# Side-chain changes in a minibinder against an Elizabethkingia IPExxxVDY family protein

Target sequence: MAKVKKIRLDFDDDEPITVGLIRLTKPVPYHQFFFEINRNNEFQFRRTEDFITQHGLTQYEFLSMQGYDKGGKNCYQIIANKSFKKEENTPSNLFEGLQEIHYLLEDLQDVDFLIKTQDSYPDFSLILFPENIIFPIQEYQIQPEELIYQYIQEYE

Starting binder, 88 residues: PSEKEKEKELAKEVIEEARKILESKKSKEEKVKEAIELAEKFKERAEKEGLSEEILYILKLAKEGIEEEPDKYEKILEILINQFRLVL

Structure prediction before any mutation:
């Protein structure tokens, strides 16, 4: 958060990160969802490097899509809340205690995607979503003490 | 060839043909017709080859989108190109 020109000790008193929570009104495959968004907007979301979290020795990978709105000078990132499924063919001793999938927001498993931007006061209404495919985007603040905070902050 | 290899080959061809339509000097009406035909041709091939439902769905959406909004055929072809780059 705070950049620079002051005496700082570290980011422990950094502000929460505001993201948007996207919930689908019906099950929609990722390819269809982003096709429809890209059809409705002047810019396109494209897949970027997967968002990765670490839990013990296991990495969980989440779909990450990025779109740059040149006119508004906003870079949006949409990250799936649910990880890709771990492969079933992994040796069984690696599966002990493993979850097949993880959620970025464990307490909010009904959320399909998180959306973020670098703007401290994001305006997600600038993205034209298809009619009746999402609920109103809910603002959510990720607190500095949450493990996901560092992953979201570093994934710029 | 495996299913994944067939999907990559189809994706390369869709991208190449979509670009040719975008770059051609034919009339808008001819390019719209060709774009619809491209989507249907590759959808039929994907069905015949037993390719993934995602590929079939993208091609279906492109055809329907161009039919609904012919004036936006260029944007839909660009979306199709970008979507099929994900397959490669």

The target was an IPExxxVDY family protein from Elizabethkingia, possibly a single domain of it. At the start, binder helices 3 and 4 lay against the target's helical residues H31, Q32, F35, N38 and R39 and its loop residues N41, Q44, R46 and R47. All structures and effects described here were computed, not measured in an assay. Each step changed the parent, meaning the best binder up to that point.

## 1. L61F

L61F, in helix 3, was predicted to destabilize the complex severely. The leucine had packed against target F35, and the variant could not be placed with confidence. An aromatic ring may have been too bulky there.

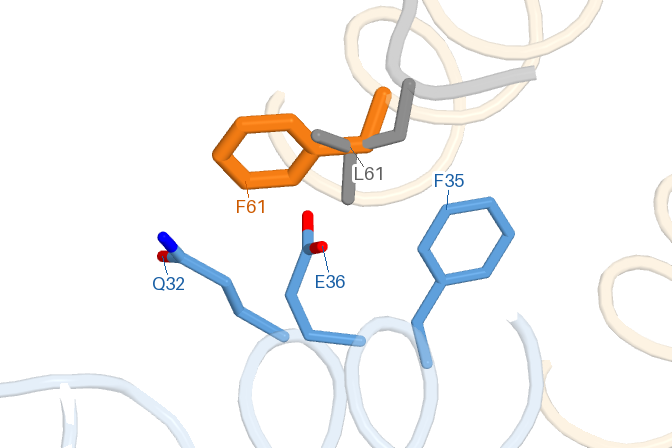
L61F beside target Q32, F35 and E36, with the old side chain gray, the new one orange and target residues blue. Each close-up shows one of several predicted models, with close polar atoms joined by dashes; the text counts only contacts that most of the models share.

## 2. I79M

Changing I79 of helix 4 to methionine was predicted to destabilize the complex. The isoleucine had rested among target F35, N38, R39 and Q44. No reliable pose emerged for methionine, whose longer, flexible chain perhaps fitted that space less well.

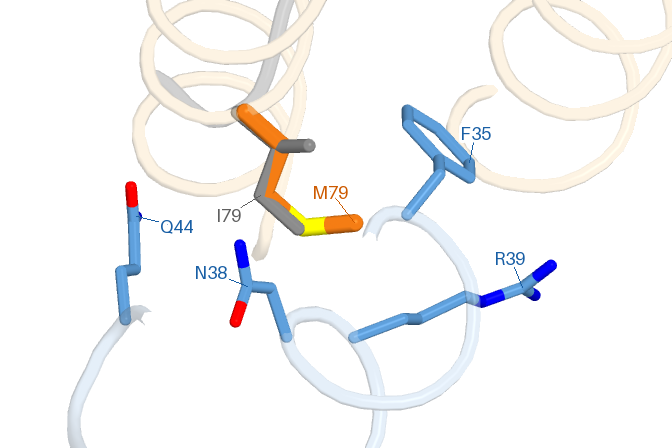
I79M with target F35, N38, R39 and Q44.

## 3. K75Y

For K75Y, in helix 4, the prediction was a less stable complex. The lysine had lain along target R39 and hydrogen-bonded to the backbone of N41. A rigid tyrosine might struggle to do both, although its pose was too uncertain to tell.

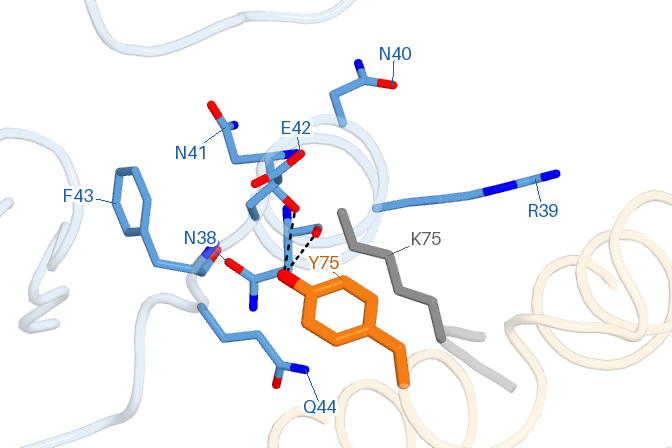
K75Y with the target stretch from N38 to Q44.

## 4. L61V and E68Y

Together, L61V and E68Y in helix 3 were predicted to destabilize the complex. Valine shortened the side chain that had met target F35, while tyrosine removed a charge that had paired with target R39. No dependable pose resulted, and either change could have been responsible.

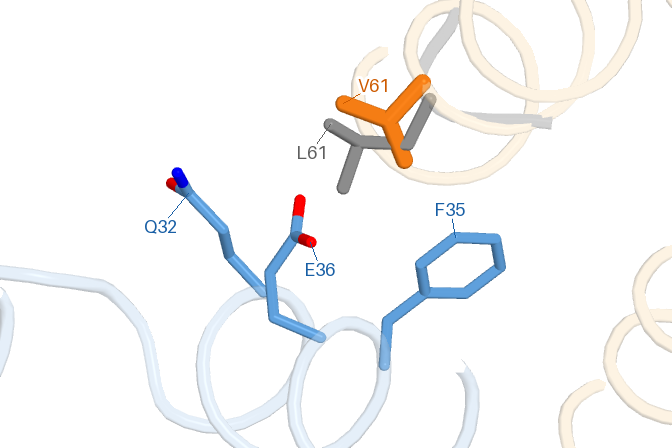
L61V near target Q32, F35 and E36, with the variant laid onto the parent's pose.

## 5. Y57D

Y57D, in helix 3, was predicted to stabilize the complex greatly. Tyrosine had packed against and hydrogen-bonded to target Q32, whereas aspartate made both kinds of contact with target H31. Binder I76 also reached target F35. A short carboxylate is a good partner for histidine, and losing the ring may have let the helices settle closer. The variant became the parent.

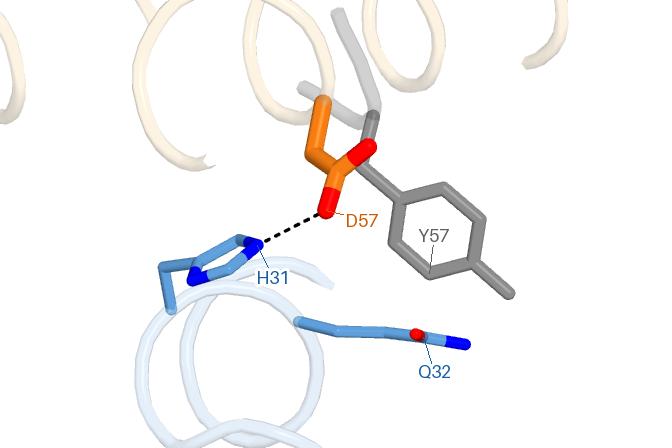
Y57D with target H31 and Q32.

## 6. Q83M and F84M

The helix 4 pair Q83M and F84M was predicted to stabilize the complex. Q83 had hydrogen-bonded to the backbone of target H31, while M83 packed against target F34 and F35, rings well suited to a pliable, nonpolar chain. Position 84 had no lasting target contact in either form.

Binder K75 traded a hydrogen bond to the backbone of target N38 for bonds to the R39 backbone and Q44. Binder L86 gained contact with H31, and I76 left F35. M83 seemed the likelier contributor, but neither change was tested alone, and both were carried forward.

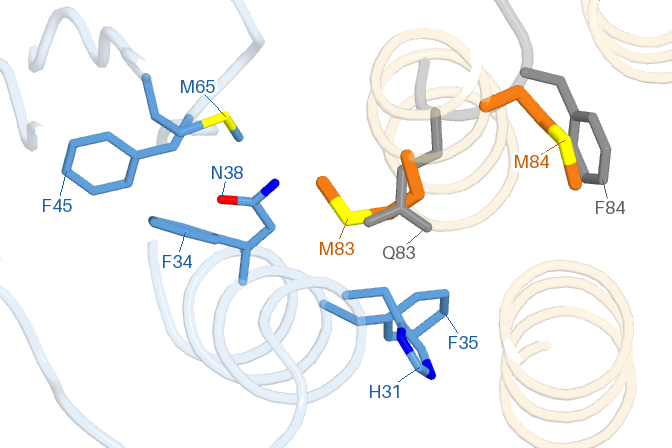
Q83M and F84M with target residues including H31, F34 and F35.

## 7. I79F

Severe destabilization was predicted for I79F. The ring packed against target H31, F34 and F35, giving up isoleucine's contacts with N38, R39 and Q44. Binder K75 and A62 lost their holds on target R39 and F35, respectively. New contacts from binder K75 to target N38 and from N82 to R47 apparently did not make up for this rearrangement.

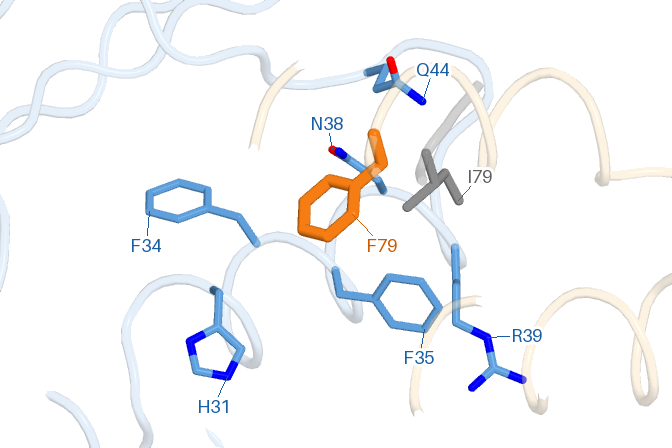
I79F with target H31, F34, F35, N38, R39 and Q44.

## 8. E54L

E54L, in helix 3, left the predicted stability essentially unchanged. Leucine packed against target H31 as glutamate had, suggesting that this contact did not need a charge. The parent was retained.

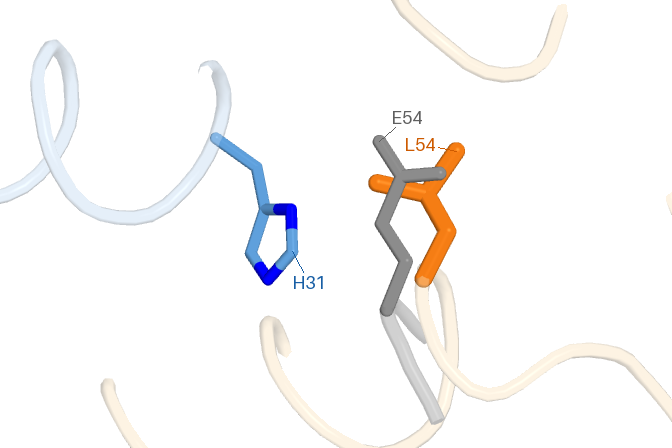
E54L with target H31.

## 9. N82R

Replacing N82 of helix 4 with arginine was predicted to destabilize the complex. Arginine kept the hydrogen bond to target Q44 and the packing against R46, and it added packing against Q44. Binder M83 reached target H31, and binder R85 no longer lay close to R46. These contacts did not explain the loss, although placing a new positive charge beside R46 may have been costly.

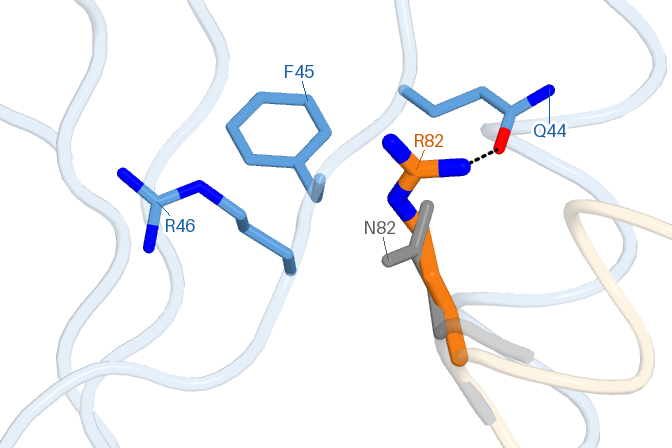
N82R with target Q44, F45 and R46.

## 10. E78A

E78A, in helix 4, had no appreciable predicted effect and was not kept. Glutamate and alanine both merely grazed target Q44, so the carboxylate probably contributed little.

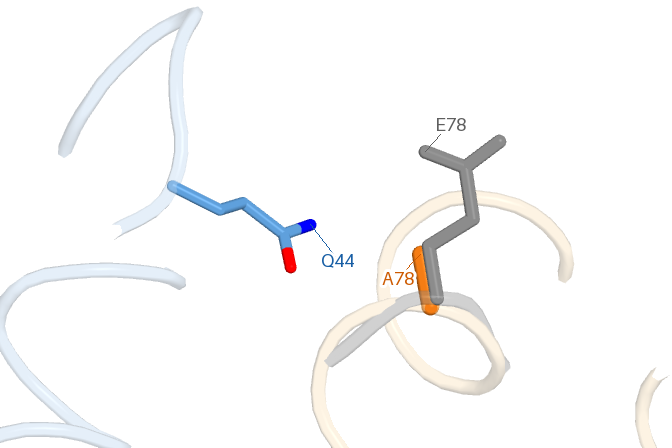
E78A with target Q44.

## 11. G65E

G65E, in binder helix 3, was predicted to be neutral. Where glycine had only brushed target R39, glutamate packed against F35 and R39 and formed a salt bridge with the arginine. However, binder E68 and E69 lost their bridges to R39, and A62 left F35. The new contacts seemed to replace existing ones, and the parent stood.

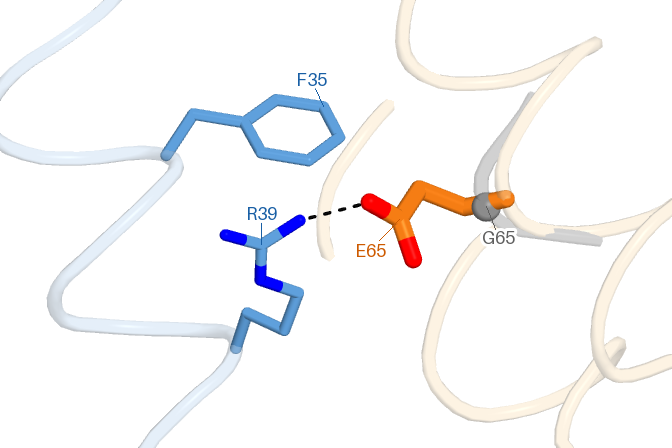
G65E with target F35 and R39.

## 12. G65Y

With G65Y, predicted stability stayed about level. Tyrosine extended from the glycine position to pack against target F35, E36 and R39 and to hydrogen-bond with E36. Binder I76 gained contact with R39, while the K75 backbone lost its bond to target Q44. The position evidently had room for a large side chain, but filling it brought no clear benefit, and glycine remained.

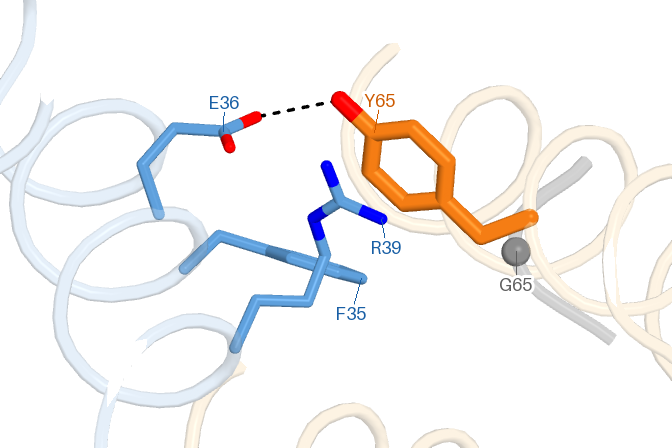
G65Y with target F35, E36 and R39.

## 13. I79N

I79N was predicted to stabilize the complex. Asparagine gave up isoleucine's packing against target R39 but kept that against F35, N38 and Q44, along with the bond from its own backbone to Q44. It added hydrogen bonds to N38 and to the backbone of F35. Binder M83 reached target H31 and R85 bonded to the backbone of target R47, while A62 lost F35.

A compact amide probably satisfied polar groups that isoleucine, methionine and phenylalanine could only cover. This variant became the parent.

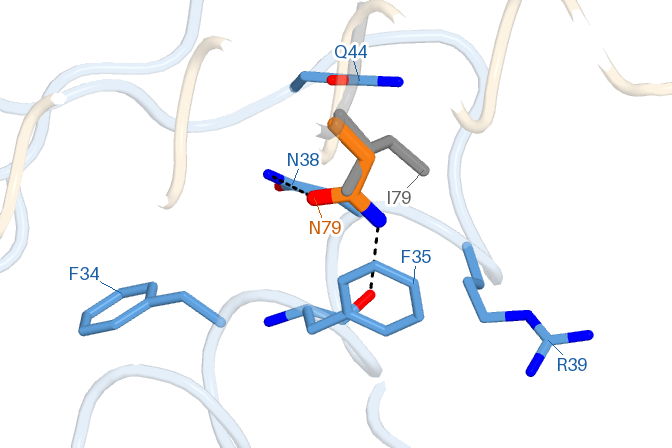
I79N with target F34, F35, N38, R39 and Q44.

## 14. L61N and A62M

L61N with A62M, both in helix 3, was predicted neither to stabilize nor to destabilize the complex appreciably. N61 preserved leucine's packing against target F35 and added a hydrogen bond to Q32, while M62, like alanine, made only glancing contact with F35. Binder E69 lost its salt bridge to target R39, perhaps offsetting the new bond. Neither change was kept.

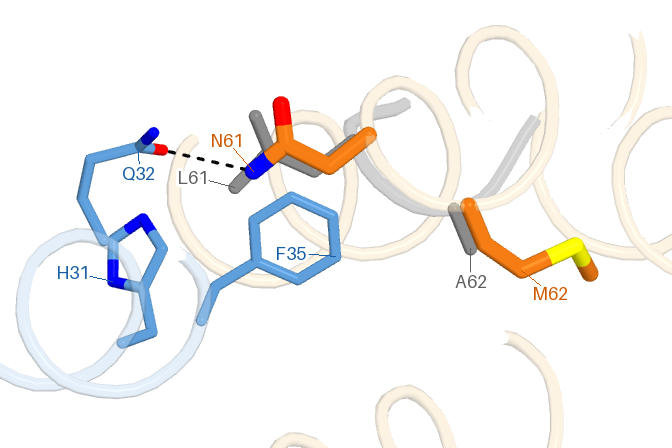
L61N and A62M with target H31, Q32 and F35.

## 15. K75E and N79L

Combining K75E with N79L was predicted to destabilize the complex sharply. The lysine had hydrogen-bonded to the backbone of target R39 and N41, and the asparagine to N38 and the backbone of F35. Neither glutamate nor leucine can donate a side-chain hydrogen bond to a backbone carbonyl, which may explain the loss. No trustworthy pose was obtained, and the two effects could not be separated.

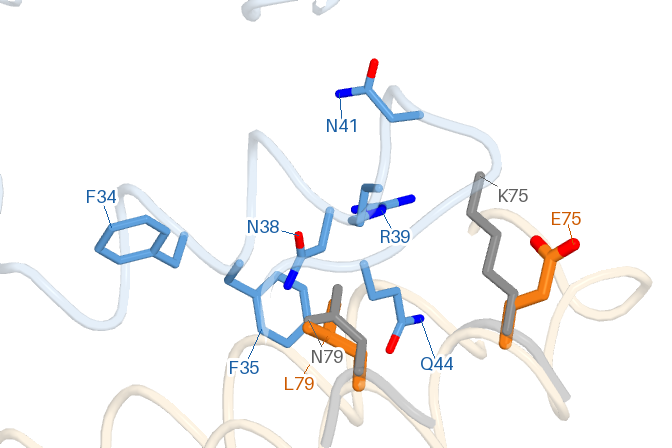
K75E and N79L with target residues including F35, N38, R39 and N41.

## 16. E54K and E78Q

Little difference in stability was predicted for E54K with E78Q. K54 packed against target H31 despite the reversed charge, and Q78 packed against target Q44, which glutamate had scarcely reached. The parent was retained.

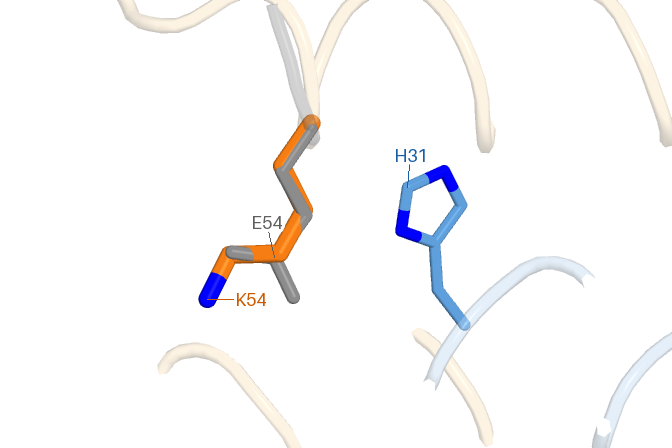
E54K with target H31.

## 17. E78Q

E78Q alone was predicted to be neutral and was not adopted. Glutamine again made fuller contact with target Q44 than glutamate had. Comparison with step 16 suggested that E54K had also mattered little.

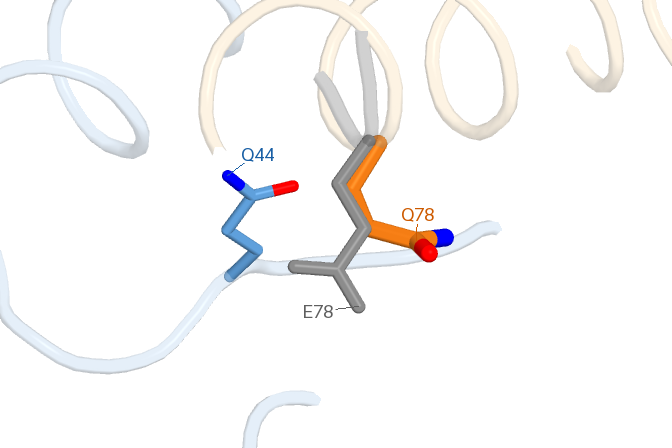
E78Q with target Q44.

## 18. I58R and L86I

I58R in helix 3 and L86I in helix 4 together left predicted stability much as it was. R58 took over isoleucine's packing against target H31. I86 kept the bond from its backbone to target R47 and the packing against M65, but lost leucine's packing against H31, R47 and L63. Binder D57 also stopped packing against H31. The contacts did not explain why these losses cost so little, and the pair was not kept.

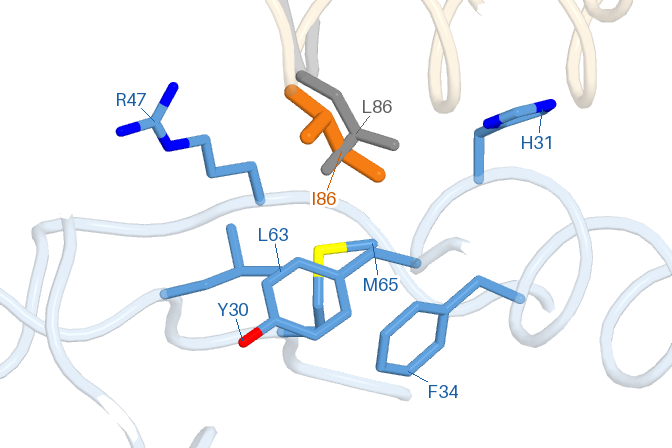
L86I with target residues including H31, R47, L63 and M65.

## What the target favored

The best design came from step 13 and carried Y57D, I79N, Q83M and F84M. It was predicted to form a far more stable complex than the starting binder, with a confidently modelled interface.

Final binder: PSEKEKEKELAKEVIEEARKILESKKSKEEKVKEAIELAEKFKERAEKEGLSEEILDILKLAKEGIEEEPDKYEKILENLINMMRLVL

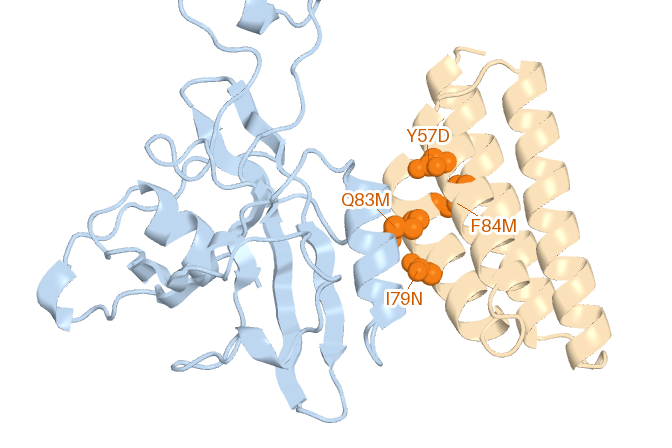
The final complex, with the target pale blue, the binder pale orange and side chains that differ from the start shown as orange spheres.

The predictions favored short polar side chains at two binder positions: aspartate at 57, hydrogen-bonded to target H31, and asparagine at 79, bonded to target N38 and the F35 backbone. They also favored methionine at 83 against target H31, F34 and F35, though only in company with M84. The hydrogen bonds from binder K75 to the target backbone and from N82 to target Q44 appeared worth preserving. Binder L61 on target F35, E68 and E69 on R39, and L86 near R47, L63 and M65 rounded out the interface, although some of these contacts were lost without clear penalty.

Binder positions 54, 65 and 78 tolerated varied side chains with no predicted gain. The predictions argued against phenylalanine at 61, tyrosine at 75, methionine or phenylalanine at 79, and arginine at 82 beside target R46, as well as the pairs L61V with E68Y and K75E with N79L. Overall, they favored well-placed hydrogen bonds and flexible packing on the target's aromatic rings over added bulk.